The starting design was a 67-residue minibinder, modelled with its first and fourth helices resting against a largely helical surface of its target, the transcription antitermination protein NusB from Corynebacterium.

Target sequence: MKSQETRSSWKRRGSRYKARRRAVDILFEAEMRDIDPVAIVEDRVVLSRLNGTDVNQVPSYTKEIVSGAAMELDRLDELIAAHLAEDWSLERIMTVDRAILRVSVWELIFNPDVPLATAIIEGVELASEYSTDVSPAYVHALLDSIAKNIDEYRAGSVTPVENSEAEAAGYPVEESIEEDSQ

Starting binder sequence: MITIEEAYKFAYKYYNGDKELYEKLAENEEFKKALEDLVETSEDNDDDFFSRLIRLFKKFYDKIKAQ

In silico complex, binder last:
């Protein structure tokens, strides 16, 4: 039965996309409520059993992403921040974009079984579904920038390549976001 | 179960503290009704609540920016 990949395509990239999206939901909730995302996963597992339904089960890949992102959070944030435009910081981007980038960058760095192009495309689709009209383009550019250094980043480096002129492609400034946003 | 006050706090955070945008949303009757309905219909075990919240914030962000 080789139809699993075909079913993934017509189901909007199947269960792995949904697992990534659920991880974004959990990381977003965690930040909004200032709580541990791992605790959210644990509560959802308990609630799923009490309700007796499989539909609300937390996928195993969702658990892997959330646990991994929580464990590596400082490193993920350093990599994201290093690849934002010069005038931007991680705290200035939208919360949902931060959650998307944390999921996608974790996958790039810590899950080499997923092809880089797949991780990038899925992150861009998450931005298209969840964020503003301009977000997919900047998510794409940021993830591409990180992927250019993937061998170093998987080896443990968080230092960006200094001689890259392509680093100027970051969070869009012309999209009505003022530089002095509070 | 979150409160309506918490939901407005989340809206402010979603917009990264943009006061001008937040004030336009807080005065928008359509947004207020949509947010109240979402909060009132939520249950403690609603595991897609935050997905729906994100979509609501996205919808009204796009709407206000288009004006």
């Amino acid at each position: 039965m080789k139809s699993q990949e075909t079913r993934s395509s017509w189901k909007r990239r199947g269960s792995r996309y949904k697992a990534r999206r659920r991880a974004v939901d959990i990381l977003f909730e965690a930040e909004m409520r200032d709580i541990d995302p791992v605790a959210i996963v644990e509560d959802r597992v308990v609630l799923s059993r009490l309700n007796g339904t499989d539909v609300n089960q937390v996928p195993s890949y969702t658990k892997e992403i959330v646990s991994g992102a929580a464990m590596e959070l400082d490193r993920l944030d350093e990599l994201i921040a290093a690849h934002l435009a010069e005038d931007w910081s991680l705290e200035r981007i939208m919360t949902v974009d931060r959650a998307i980038l944390r999921v996608s960058v974790w996958e790039l760095i810590f899950n080499p079984d997923v092809p880089l192009a797949t991780a990038i495309i899925e992150g861009v689709e998450l931005a298209s579904e969840y964020s503003t009209d301009v977000s997919p383009a900047y998510v794409h550019a940021l993830l591409d920038s990180i992927a250019k250094n993937i061998d170093e980043y998987r080896a443990g480096s968080v230092t960006p390549v200094e001689n890259s002129e392509a680093e100027a492609a970051g969070y869009p400034v012309e999209e009505s976001i003022e530089e002095d946003s509070q | 179960m979150i409160t309506i006050e918490e939901a407005y706090k989340f809206a402010y955070k979603y917009y990264n503290g943009d006061k001008e945008l937040y004030e336009k949303l807080a005065e928008n009757e359509e947004f207020k009704k949509a947010l109240e309905d979402l909060v009132e219909t939520s249950e403690d075990n609603d595991d897609d609540f935050f997905s729906r919240l994100i979509r609501l914030f996205k919808k009204f962000y796009d709407k206000i920016k288009a004006q």

All structures and binding effects described here were computed rather than measured.

On binder helix 1, F10 and K13 gathered around target M32, while Y14 lay against the hydrophobic target residues F28, M94 and V96. From helix 4, F50 covered target F28, E29 and R33, and I54 sat among target F28, V96 and Y130. Polar contacts bordered this patch: binder S51 hydrogen-bonded to target Y130, and binder R55 formed a salt bridge with target E129. Each step altered the template, meaning the best design up to that point, and was judged against it.

Step 1 changed I to W at position 54, which made for a far worse predicted binder. The isoleucine had fitted among target F28, V96 and Y130. Tryptophan kept the aromatic partners but lost V96, and binder Y14 and F50 both came away from target F28. The bulky ring probably pushed its neighbours out of place, so the starting design remained the template.

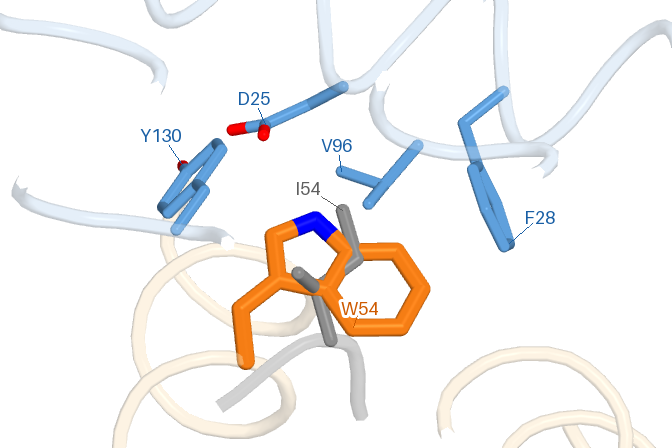
I to W at position 54, with the old side chain in gray, the new one in orange, and target D25, F28, V96 and Y130 in blue. Throughout, dashed lines are the polar contacts of just the one model drawn; some don't hold up in repeat predictions, and the text doesn't count them.

Step 2 changed F to W at position 10, and this variant, set against the template, was predicted to be a stronger binder. Like phenylalanine, tryptophan lay against target M32 and R33, but it added a hydrogen bond to the M32 backbone, and binder Y14 now reached M32 too. Tryptophan carries a ring NH that phenylalanine lacks, so it plausibly gained a polar anchor while keeping the aromatic packing. This became the template.

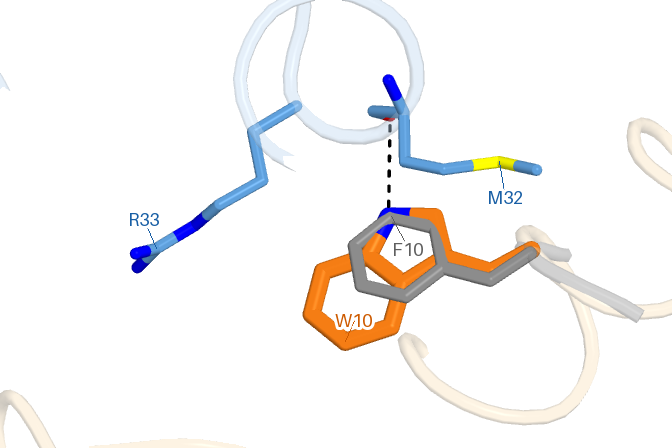
F to W at position 10, beside target M32 and R33.

Step 3, F to K at position 57, was classed as lowering predicted affinity. Neither residue at this helix 4 position made a lasting target contact, yet contacts shifted elsewhere: some formed, while binder S51 lost its hydrogen bond to target Y130. Replacing a hydrophobic ring with a charge may have disturbed the packing that supported the helix. The change was dropped.

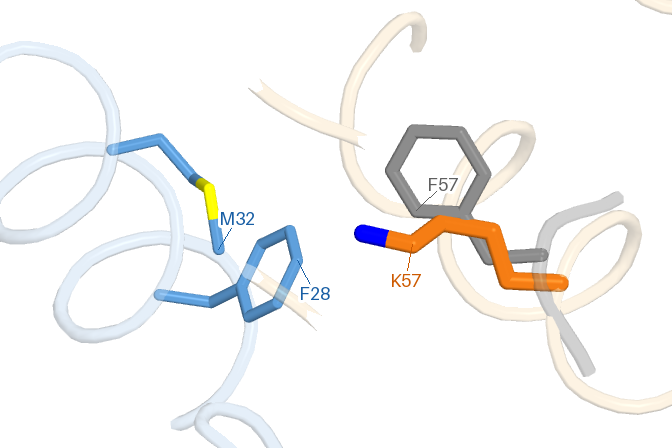
F to K at position 57, with target F28 and M32.

In step 4, the variant with Y to R at position 61 was modelled as engaging the target about as strongly as the template did. Both side chains reached from helix 4 to target T132, suggesting that arginine's long stem could stand in for the ring. The template kept its tyrosine.

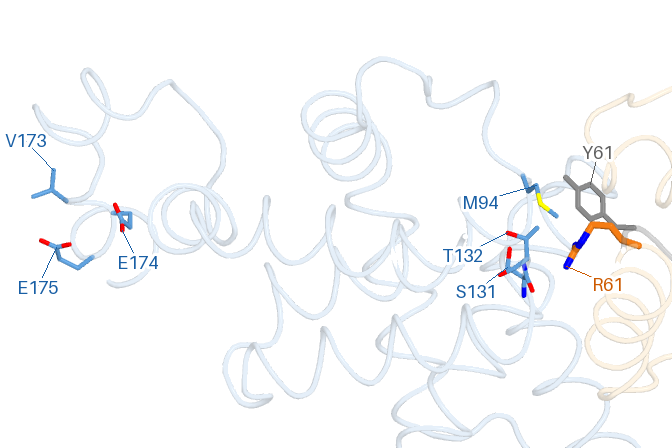
Y to R at position 61, with target M94, S131, T132 and V173 to E175.

With K to M at position 65 in place for step 5, the target was expected to be bound about as well as before. Neither side chain, near the end of helix 4, held a steady contact in this comparison, so removing the charge apparently mattered little. The change was not kept.

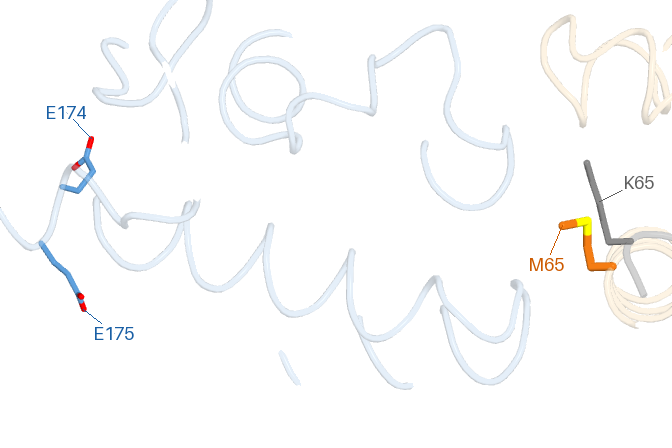
K to M at position 65, with target E174 and E175.

Step 6 examined S to G at position 51, Y to R at position 61 and K to I at position 63, and the result was a predicted gain in binding. All lay in helix 4. Glycine gave up serine's hydrogen bond to target Y130 and only grazed target D25 and Y130. Arginine kept the contact with target T132, and position 63 had no settled target partner before or after. These contacts did not explain the gain. The arginine had been neutral alone, which pointed to the other changes or to the combination, without singling out either. All three entered the template.

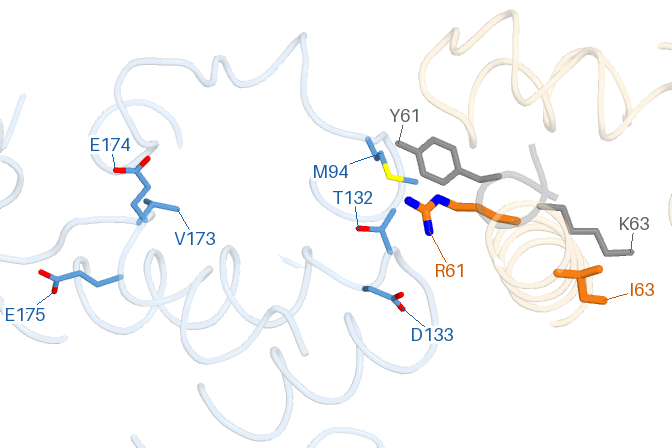
Y to R at position 61 and K to I at position 63, with target M94, T132, D133 and V173 to E175.

Step 7 changed D to E at position 46, making for an essentially unchanged binder in the prediction. This loop aspartate had brushed target R44, and the longer glutamate brushed target L47 as well. With the same charge and only glancing contact, little seemed to be at stake, and the aspartate stayed.

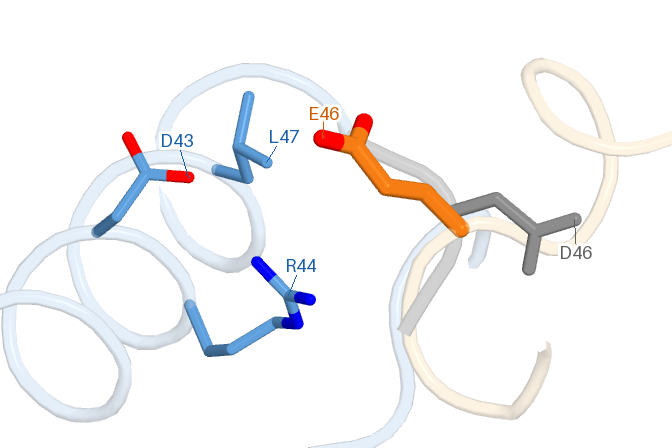
D to E at position 46, with target D43, R44 and L47.

Step 8 combined W to L at position 10, K to V at position 13 and R to H at position 61, giving a far weaker predicted binder than the template. Leucine still touched target M32 but lost both the backbone hydrogen bond and the contact with target R33. Valine kept lysine's contact with target M32 and added target T95, while histidine stayed against target T132. Given step 2, losing the tryptophan was a likely contributor, though the effects could not be separated. None was carried forward.

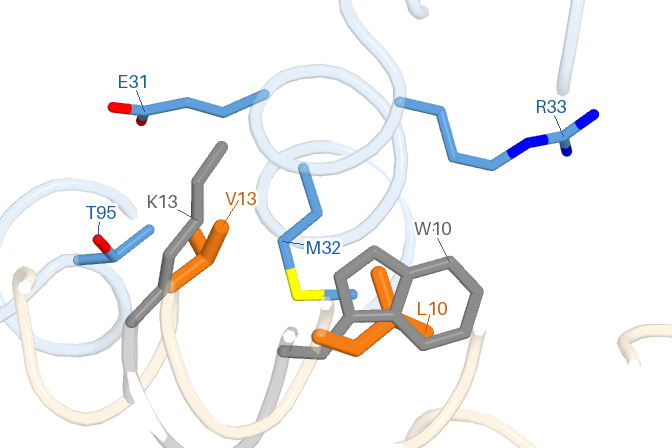
W to L at position 10 and K to V at position 13, with target E31, M32, R33 and T95.

Step 9, S to A at position 42, came out roughly neutral for computed affinity. Neither residue in this loop engaged the target steadily, so the hydroxyl appeared dispensable. The template was left alone.

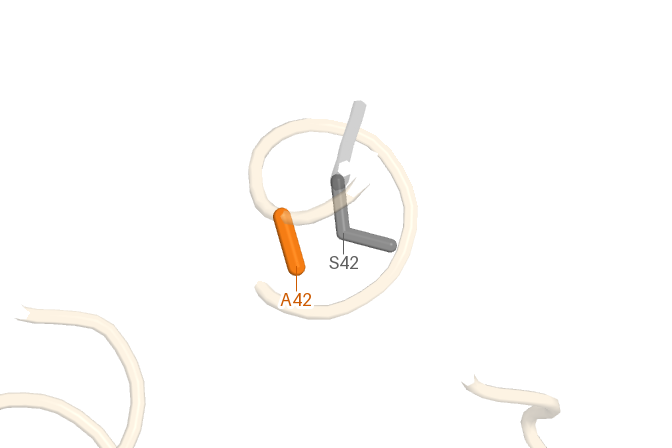
S to A at position 42, with no target residue near enough to be drawn.

In step 10, a variant with W to F at position 10, G to Q at position 51 and D to S at position 62 was predicted to engage the target less strongly than the template did. Phenylalanine retained the packing with target M32 and R33 but not the hydrogen bond. Glutamine leaned on target R21 and Y130, where glycine had made little contact, and serine removed a negative charge from beside target D133. The latter changes looked helpful chemically, yet the set was discarded. Undoing step 2 may have outweighed them, or glutamine may have carried its own cost.

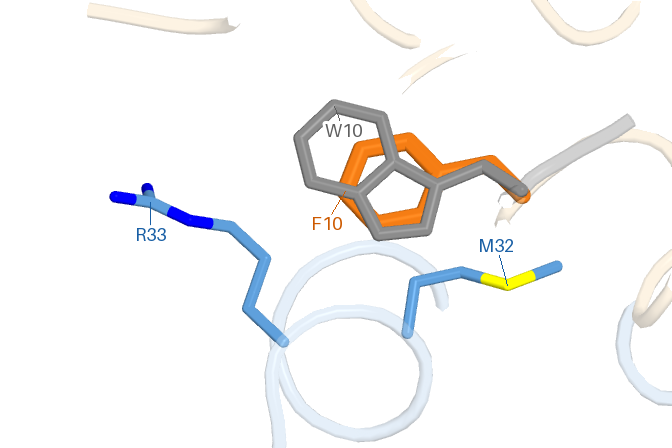
W to F at position 10, beside target M32 and R33.

With R to Q at position 61, in step 11, the target was engaged worse in the model than by the template. Arginine had rested against target T132, whereas glutamine only skimmed target M94 and T132. Since uncharged tyrosine had served as well as arginine, the loss more likely reflected reach and packing surface than charge. Arginine stayed.

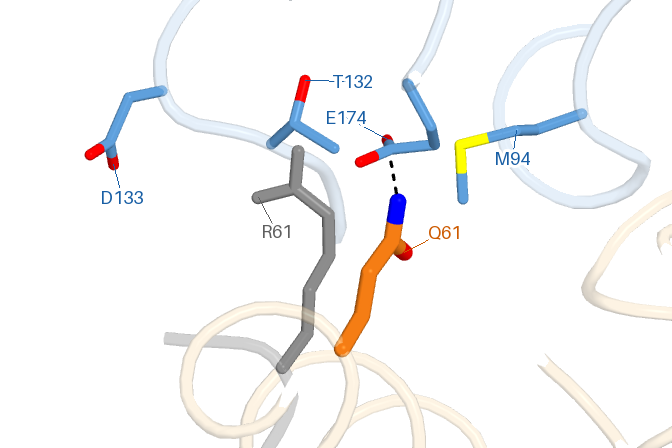
R to Q at position 61, with target M94, T132, D133 and E174.

Step 12 examined G to V at position 51, and the result was a large loss in predicted binding. Valine pressed against target D25, which glycine had hardly reached, and the binder shifted on the target. Binder Y14 lost its hydrogen bond to the backbone of target Y130, and binder R55 lost its packing against that tyrosine. A branched, nonpolar group probably fitted poorly in this space beside an acid. Glycine was retained.

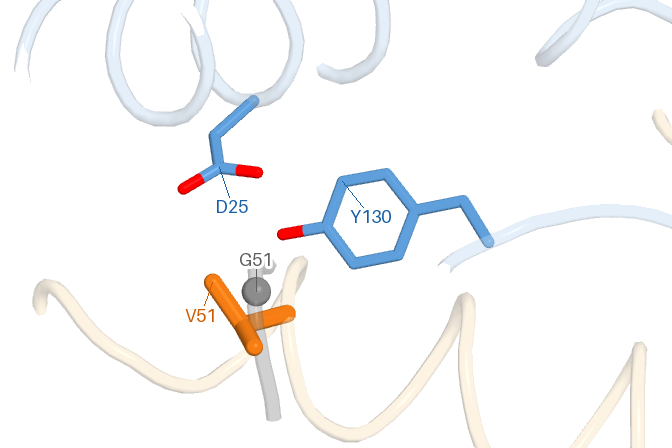
G to V at position 51, with target D25 and Y130.

Step 13 changed I to P at position 54, which made for a far worse binder by prediction. Proline met the same target residues as isoleucine, F28, V96 and Y130, so those contacts did not explain the drop. Proline lacks the backbone NH that a helix uses for hydrogen bonding and probably strained helix 4. Binder D46 also came near the like charge of target E29. The change was rejected.

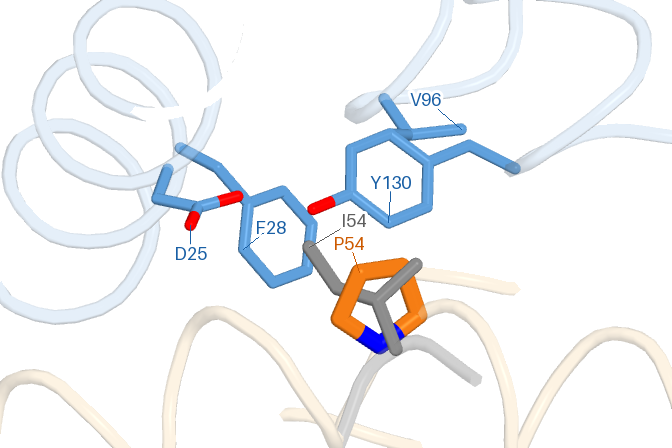
I to P at position 54, with target D25, F28, V96 and Y130.

Step 14 changed L to A at position 25, and the variant was computed to be a stronger binder than the template. Neither residue at this helix 2 position had a stable target contact, so the interface offered no explanation. A subtle adjustment in how the binder's helices packed together was one possibility. Alanine joined the template.

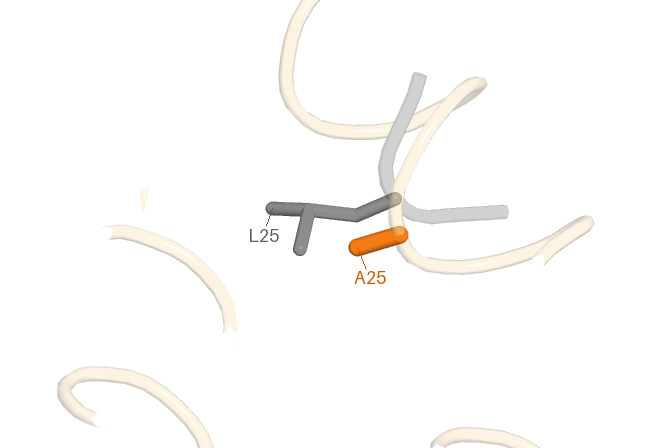
L to A at position 25, with no target residue near enough to be drawn.

Step 15, E to D at position 20, was classed as about neutral for predicted affinity. The helix 2 glutamate had touched target I177, and the shorter aspartate no longer did, suggesting that this peripheral contact contributed little. Glutamate was kept.

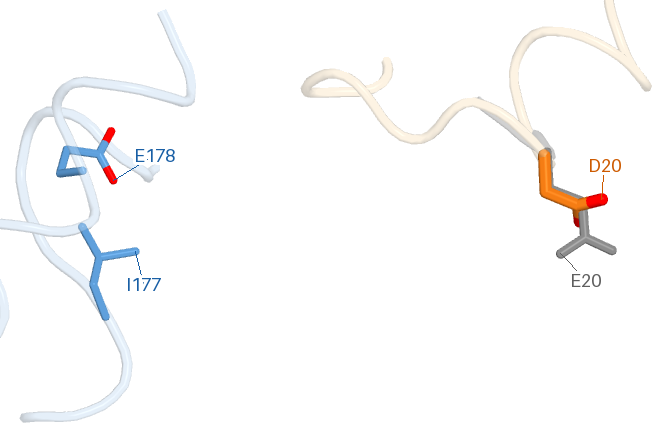
E to D at position 20, with target I177 and E178.

In step 16, the variant with L to F at position 21, F to Y at position 50 and R to E at position 55 was predicted to engage the target far less strongly than the template did. Position 21 lost a faint contact with target I177. Tyrosine hydrogen-bonded to target E29 but gave up phenylalanine's packing with target F28 and R33. Glutamate removed a positive charge near target R21, but turned the salt bridge with target E129 into a meeting of like charges. Binder W10 also lost its hydrogen bond. The charge reversal and the lost packing were both plausible causes, and the set was dropped.

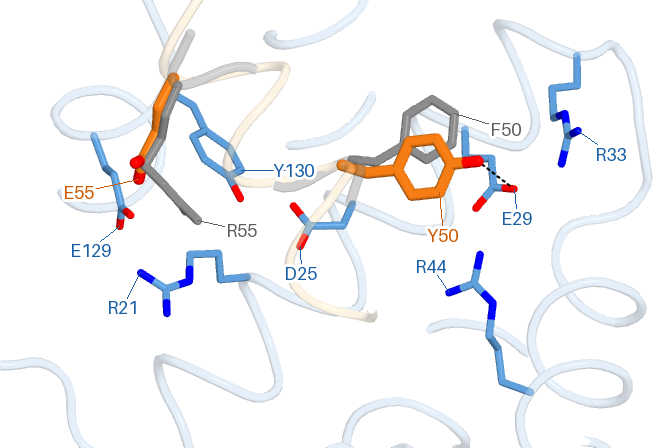
F to Y at position 50 and R to E at position 55, with target R21, D25, E29, R33, R44, E129 and Y130.

The best design was therefore the template from step 14, carrying F to W at position 10, L to A at position 25, S to G at position 51, Y to R at position 61 and K to I at position 63. It was predicted to bind far better than the start, with a confidently modelled interface.

Final binder sequence: MITIEEAYKWAYKYYNGDKELYEKAAENEEFKKALEDLVETSEDNDDDFFGRLIRLFKKFRDIIKAQ

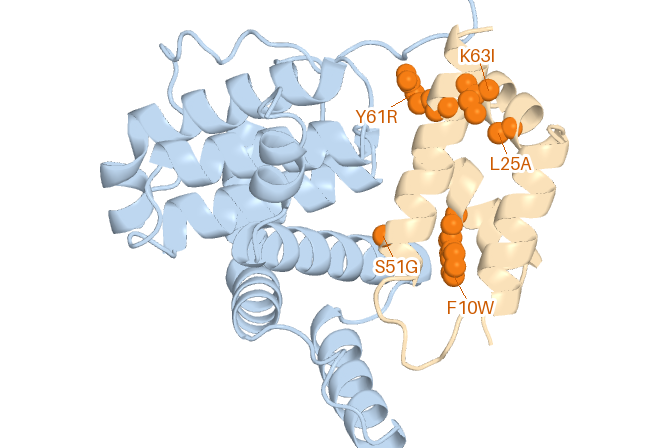
The final complex, with the target in pale blue, the binder in pale orange and the side chains that differ from the start as orange spheres.

Overall, the predictions favored a hydrophobic centre in which binder Y14, F50 and I54 covered target F28, M94, V96 and Y130. Position 54 suited a medium-sized aliphatic side chain, with both tryptophan and proline strongly disfavored. Position 10 did best with tryptophan, which could lie against target M32 and R33 while hydrogen-bonding to the backbone. Position 51 appeared to need something small, and position 61 a side chain large enough to rest on target T132, such as arginine or tyrosine. Keeping F50 and a positive R55 opposite target E129 was also favored, although they were only tested together.

Away from the interface, the predictions preferred alanine to leucine at position 25 and phenylalanine to lysine at position 57, and were indifferent to the changes tried at 20, 42, 46 and 65. They argued chiefly against crowding the space beside target D25 and Y130, disrupting helix 4, and giving up the tryptophan at position 10.